Scientist: The target is a bacterial Roadblock/LAMTOR2 domain-containing protein, with this sequence: MFKESLATLLDNLPGARSATVMGFDGIAIDSVDAADALGDEQSAAVELAAVTTQLRRAAEGLGAGDVQEVTLETERQVTLLRPLTSEYLLAVTLARQGFIGQARYRMRVIAPKLAAELS

The starting minibinder is: MSERLKQLKKEFKKLIKKVKENPETAETFIEIFKDDIKYGLDEGEKKLLEKKIKELEEFLEKQ

Computed backbone of the complex, before any changes:
């Protein structure tokens, strides 16, 4: 169950706003909001999935292998994106002063489990 | 920030347990905390993480 894994990922993670498993078409399979959620964390899902797809194509063009993670750092938030399979990715959004290192580590640890469940 | 510091200290309790079970994880947590410091943490949180990095580095010296 993705909601339980996503909730565990966000547990006691200051600044976290949401965690979403979605397709590269931007359609969410499952999503969990954290205590710091603003209520609009998925409003750019299609755009973020599309950008990640283009980054995967650029990595292929560079001969650099698969994209492992993408970080979008903006003035007010950080969005972390991690491809899980060829069709799905994990997205986590945090406040700019959130614990980004912890979030990145947790995403790396949970990714194989989520990928297995998506297969 | 008092609530954020309480949450951080709670996570450190879990970290110590994991490090005792697998000492090689100390290097991973040092990297995590250095990554956390790069972002907009307040000075209290940054100082706490810097202290924990030093403690983990000392733990590794003893291994």

All structures and binding outcomes here are computational estimates, not measurements.

The first step is Leu5→Glu in the binder's first helix, where leucine has no stable target contact. Which way does predicted affinity move?

Colleague: Sharply upward, so we keep it. Glu5 makes no lasting contact either, though the binder's Gln7 and Glu11 now reach the target's Asn12. The benefit is probably indirect, perhaps because glutamate suits solvent better.

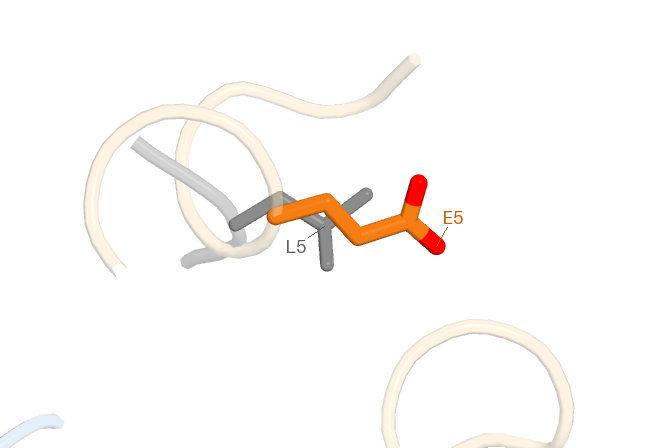
Leu5→Glu, with the old side chain gray and the new orange; target residues, blue in close-ups, are too distant to appear. In every panel, a dashed line is a polar contact in that particular model; only those that persist from model to model count as bonds in the text.

Scientist: The binder's loop residue Gly40 forms a backbone hydrogen bond with the target's Arg96. Weaker or stronger with Gly40→Pro?

Colleague: Much weaker than the best design so far, by prediction, with no reliable binding arrangement. Proline lacks an amide hydrogen and restricts the backbone, which may disrupt that pairing.

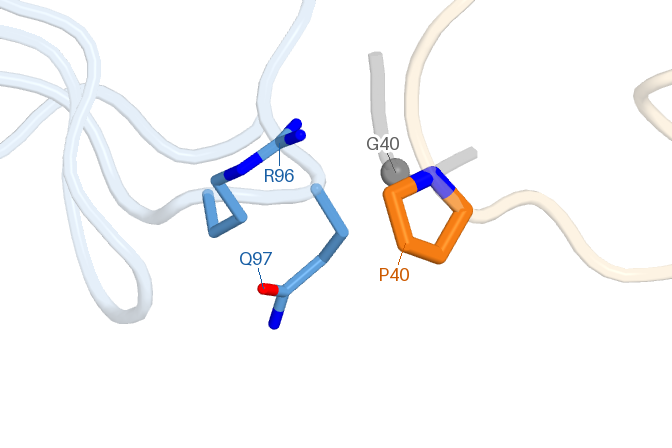
Gly40→Pro beside the target's Arg96 and Gln97.

Scientist: In helix two, Ile32 rests against the target's Gln102 and Tyr105. Asp36 touches the target's Phe99 and Gly101 and hydrogen-bonds to the backbone of Ile100, Gly101 and Gln102. Does Ile32→Asn + Asp36→Glu help?

Colleague: No, predicted binding is far worse, and the binder's placement becomes uncertain. Asparagine gives up hydrophobic surface, while glutamate may overshoot the target helix's first turn, which aspartate caps. Either could be responsible.

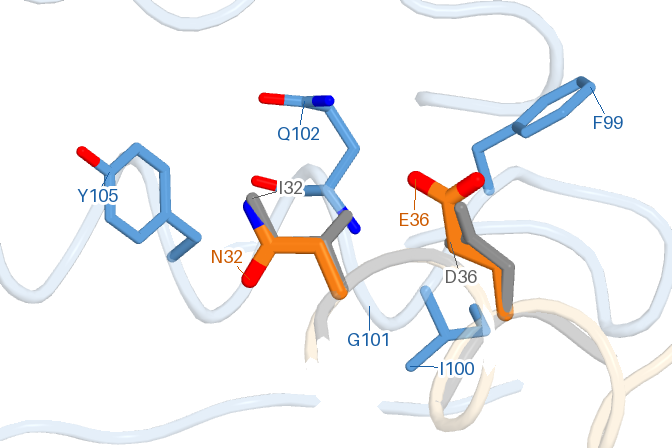
Ile32→Asn + Asp36→Glu, overlaid on the earlier pose, with the target's Phe99 through Gln102 and Tyr105.

Scientist: Glu11, in helix one, hydrogen-bonds to the target's Asn12. Is Glu11→Leu predicted to improve on the best design so far?

Colleague: Yes, and it carries forward. Leu11 lies against the target's Gln102, and the binder's Lys10, Gln7 and Lys14 gain contacts with the target's Asn12, Pro14 and Asp11, respectively, the last a salt bridge. Nonpolar packing seems worth more here than the old hydrogen bond.

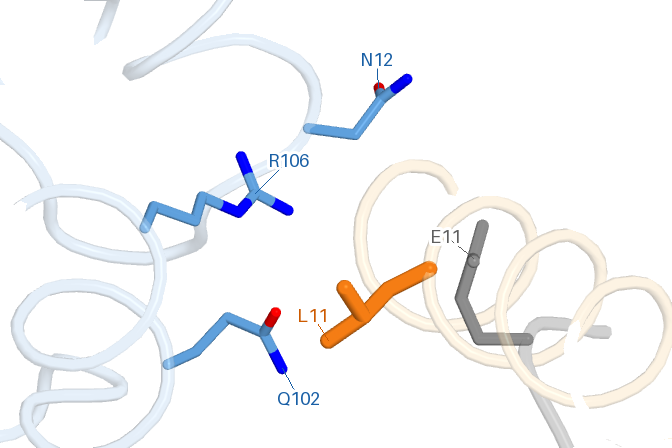
Glu11→Leu with the target's Asn12, Gln102 and Arg106.

Scientist: Tyr39, in the loop, contacts the target's Glu73, Val78 and Ile100 and hydrogen-bonds to Arg104. Does binding get worse or better with Tyr39→Leu?

Colleague: Much worse, the prediction says. Leucine still meets Glu73 and Ile100 but loses Val78 and Arg104, and the binder's Gly40 loses its backbone bond. This partly greasy, partly charged patch apparently needs tyrosine's ring and hydroxyl.

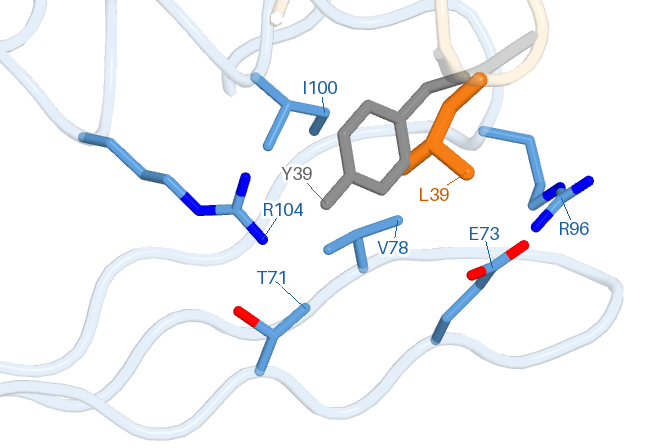
Tyr39→Leu among the target's Thr71, Glu73, Val78, Arg96, Ile100 and Arg104.

Scientist: Glu45, in helix three, only grazes the target's Phe99. Up, down or flat with Glu45→Gln?

Colleague: Far down, as modelled, with no dependable complex. Glutamine is similar in size but neutral, so charge may matter, although the contacts don't show why.

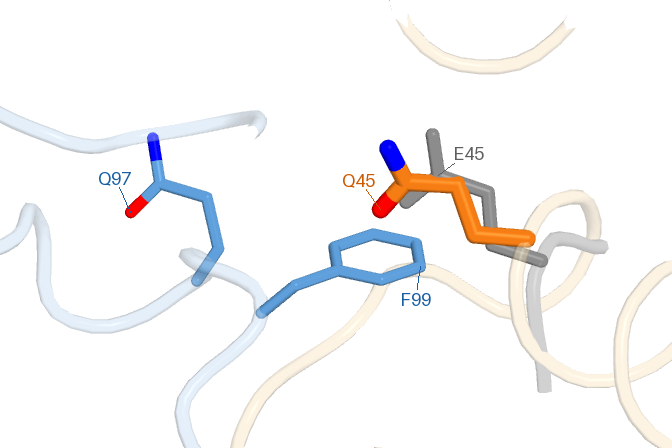
Glu45→Gln near the target's Gln97 and Phe99.

Scientist: Which direction does affinity take when Glu45→Tyr puts a ring at that same marginal contact?

Colleague: Steeply downward in the prediction, again without a convincing pose. Any ring stacking with the target's Phe99 seemingly fails to compensate for removing glutamate.

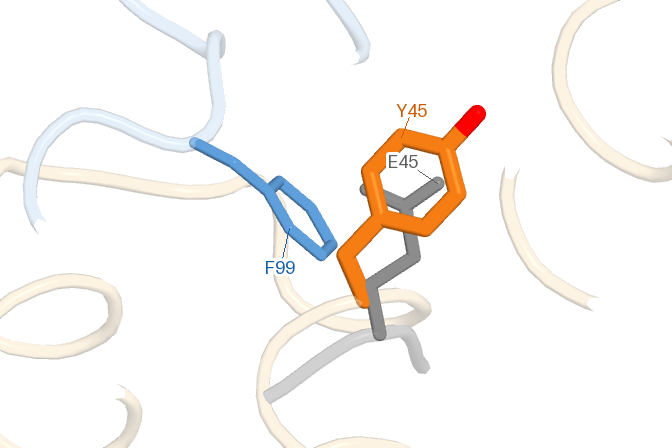
Glu45→Tyr beside the target's Phe99.

Scientist: Lys10, in helix one, touches the target's Asn12, and Leu41, in the loop, leans on the target's Phe99. Weaker or stronger with Lys10→Arg + Leu41→Ala?

Colleague: Predicted to be far weaker, with no trustworthy placement. Alanine would leave Phe99 less covered, but this step can't separate that from arginine's effect.

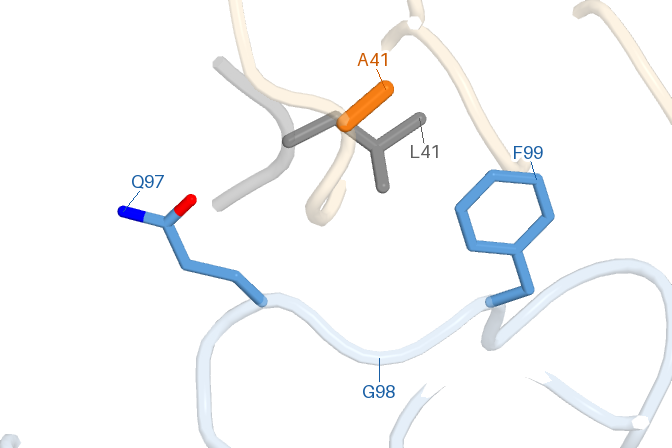
The Leu41→Ala substitution with the target's Gln97, Gly98 and Phe99.

Scientist: Ile32 sits against the target's Gln102 and Tyr105, while its helix neighbor Phe33 has no persistent target contact. Does Ile32→Val + Phe33→Tyr improve binding?

Colleague: Yes, computed binding goes up, and both stay. Val32 keeps those partners and adds Gly101, while Tyr33 brushes Gln102. The binder's Phe29 now meets the target's Tyr105, Asp36 gains a hydrogen bond to Gln102, and Glu45 settles against Phe99. The helix may seat more snugly, but the credit belongs to the pair.

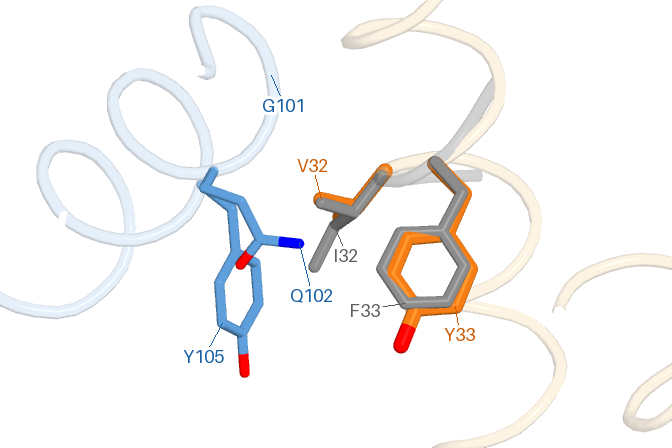
Ile32→Val + Phe33→Tyr with the target's Gly101, Gln102 and Tyr105.

Scientist: Tyr33 has that light contact, and Asp36 bonds to Gln102 and the first turn of the target's helix. Is Tyr33→Phe + Asp36→Ile a predicted improvement?

Colleague: No, a large step backward, leaving the pose unresolved. Isoleucine cannot accept aspartate's hydrogen bonds, and earlier designs tolerated Phe33, so suspicion falls on position 36, though it isn't isolated.

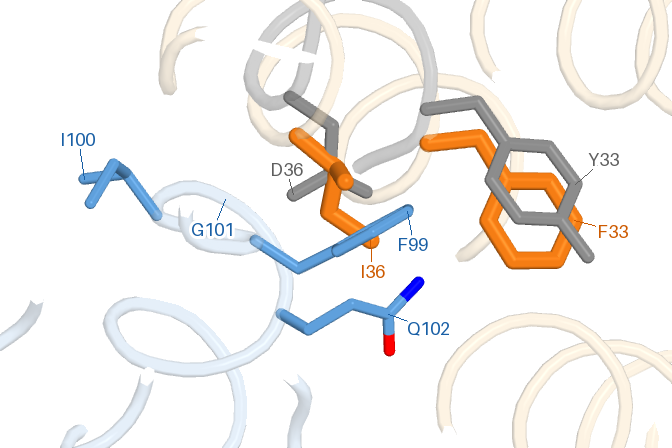
Tyr33→Phe + Asp36→Ile, overlaid on the earlier pose, with the target's Phe99 through Gln102.

Scientist: Lys52, in helix three, makes no regular contact with the target. Worse or better with Lys52→Leu?

Colleague: Most likely much worse, and no clear binding mode is predicted. The contacts don't explain it; lysine may support the binder's own fold.

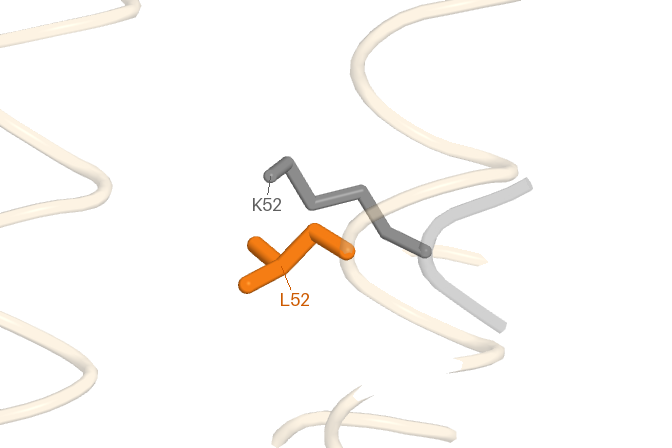
Lys52→Leu, with no target residue near enough to draw.

Scientist: Glu45 now rests on the target's Phe99. Up, down or flat with Glu45→Met?

Colleague: Well down, by computation. Methionine keeps that contact and the binder's Leu11 also reaches Phe99, but Arg4 leaves the target's Pro14. Glutamine, tyrosine and methionine all remove the negative charge, which may be their shared problem.

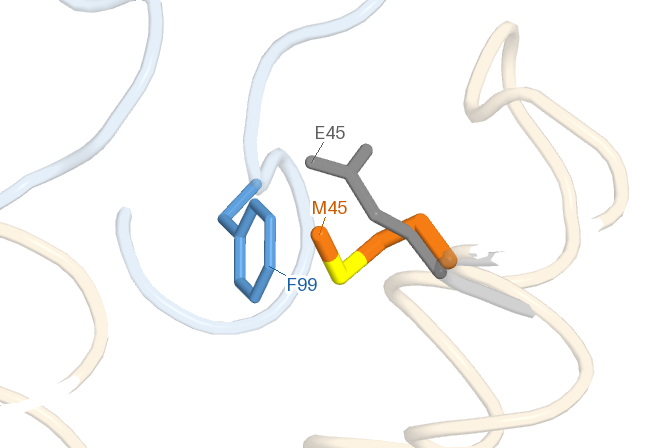
Glu45→Met beside the target's Phe99.

Scientist: Leu41 also lies against the target's Phe99. Which way does affinity go with Leu41→Val?

Colleague: It is predicted to fall steeply. Valine still touches Phe99, but the binder's Leu49 no longer does. Asp36 loses its added bond to the target's Gln102, and Gly40 its bond to Arg96, although the binder's Gln7 and Tyr39 gain backbone bonds. The shorter, branched side chain may shift the loop.

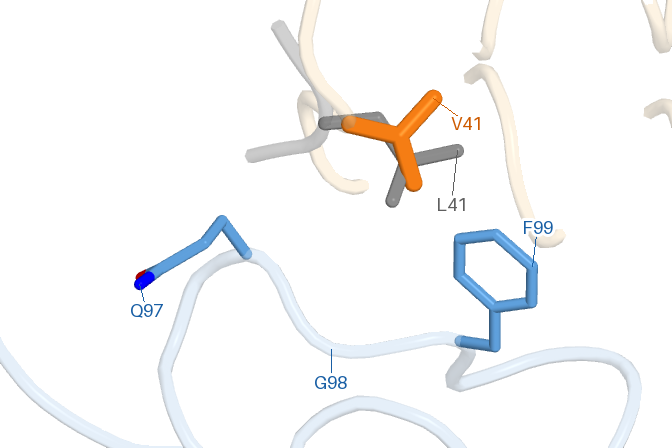
Leu41→Val with the target's Gln97, Gly98 and Phe99.

Scientist: With Lys10 against the target's Asn12 and Leu41 against Phe99, is Lys10→Phe + Leu41→Ile weaker or stronger?

Colleague: Far weaker, as modelled. Both replacements keep their partners, and the binder's Leu11 gains the target's Pro14 and Phe99, but Arg4 loses Pro14 and Asp36 its added Gln102 bond. Either substitution could be disturbing the fit.

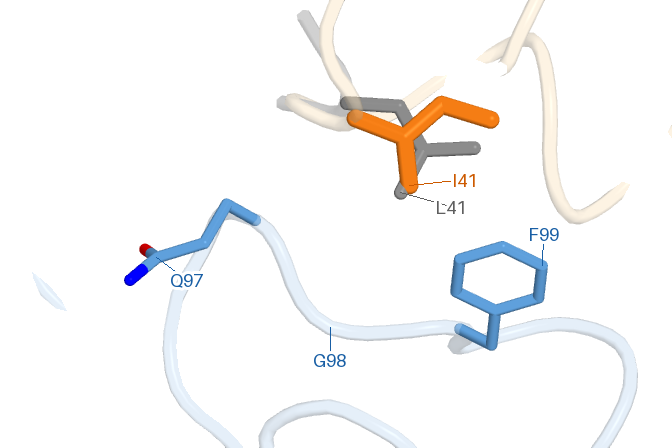
The Leu41→Ile substitution with the target's Gln97, Gly98 and Phe99.

Scientist: Gly40 still pairs with the backbone of the target's Arg96. Does Gly40→Pro help in the current best design?

Colleague: No, predicted binding is again much worse. Proline loses that bond and just skims the target's Gln97. Helix one gains contacts, but the binder's Tyr39 slips off the target's Val78 and Ile100, and Asp36 loses its added Gln102 bond. The loop probably needs glycine's flexibility and amide hydrogen.

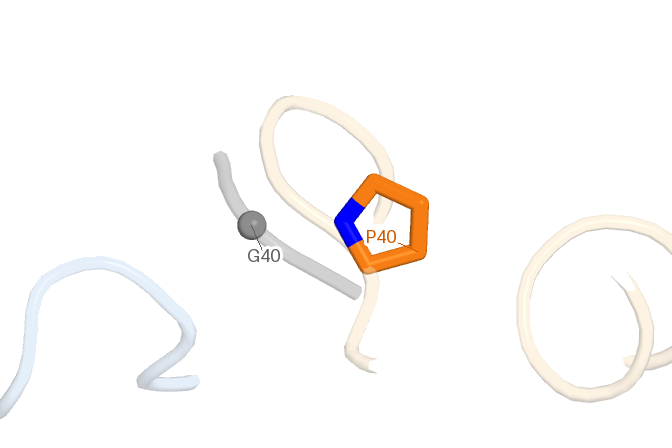
Gly40→Pro, with the old binder overlaid on the new pose and no target residue near enough to draw.

Scientist: Is Leu41→Ile alone, at that contact with the target's Phe99, predicted to beat the best design so far?

Colleague: No, it falls far behind. Isoleucine touches Phe99, and the binder's Arg4 and Gln7 gain contacts, yet Asp36 again loses its added Gln102 bond. This substitution suffices for a large drop without Phe10. Isoleucine and leucine are isomers, so shape appears to matter beyond greasiness.

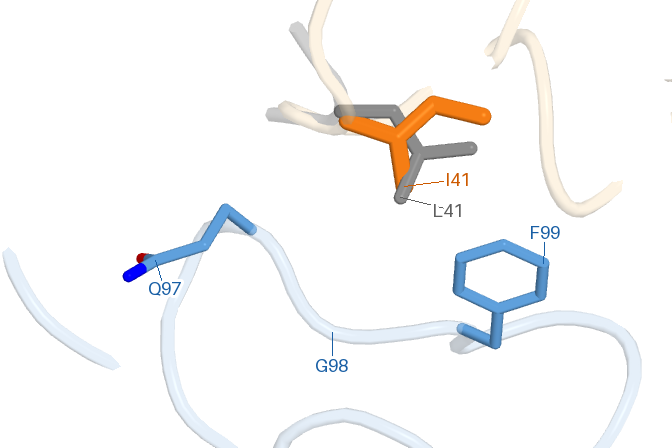
Leu41→Ile alone, with the target's Gln97, Gly98 and Phe99.

Scientist: Which design is best overall?

Colleague: The one carrying Leu5→Glu + Glu11→Leu + Ile32→Val + Phe33→Tyr, which has a confidently modelled interface and is predicted to bind far better than the start: MSEREKQLKKLFKKLIKKVKENPETAETFIEVYKDDIKYGLDEGEKKLLEKKIKELEEFLEKQ

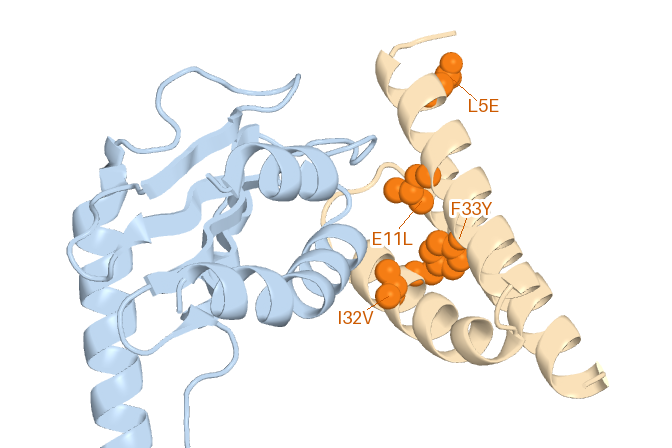
The final complex, target pale blue and binder pale orange, with side chains that differ from the start as orange spheres.

Scientist: What does this target want from a binder?

Colleague: The predictions favor a close fit around the target's Phe99 and the helix after it. The binder's Asp36 caps that helix, Asp35 forms a salt bridge with the target's Arg104, and Tyr39 spans the target's Glu73, Val78, Ile100 and Arg104. Gly40 supplies the backbone pairing with the target's Arg96. The binder's Leu8, Leu41, Glu45 and Leu49 surround Phe99, while nonpolar Leu11 and Val32, the latter accompanied by Tyr33, cover the target's Gln102. Glutamate is favored over leucine at binder position 5.

The predictions disfavor proline at binder position 40, leucine at 39 or 52, valine or isoleucine at 41, and neutral replacements at 45. Both variants that replace Asp36 also fare badly, though each carries a second substitution.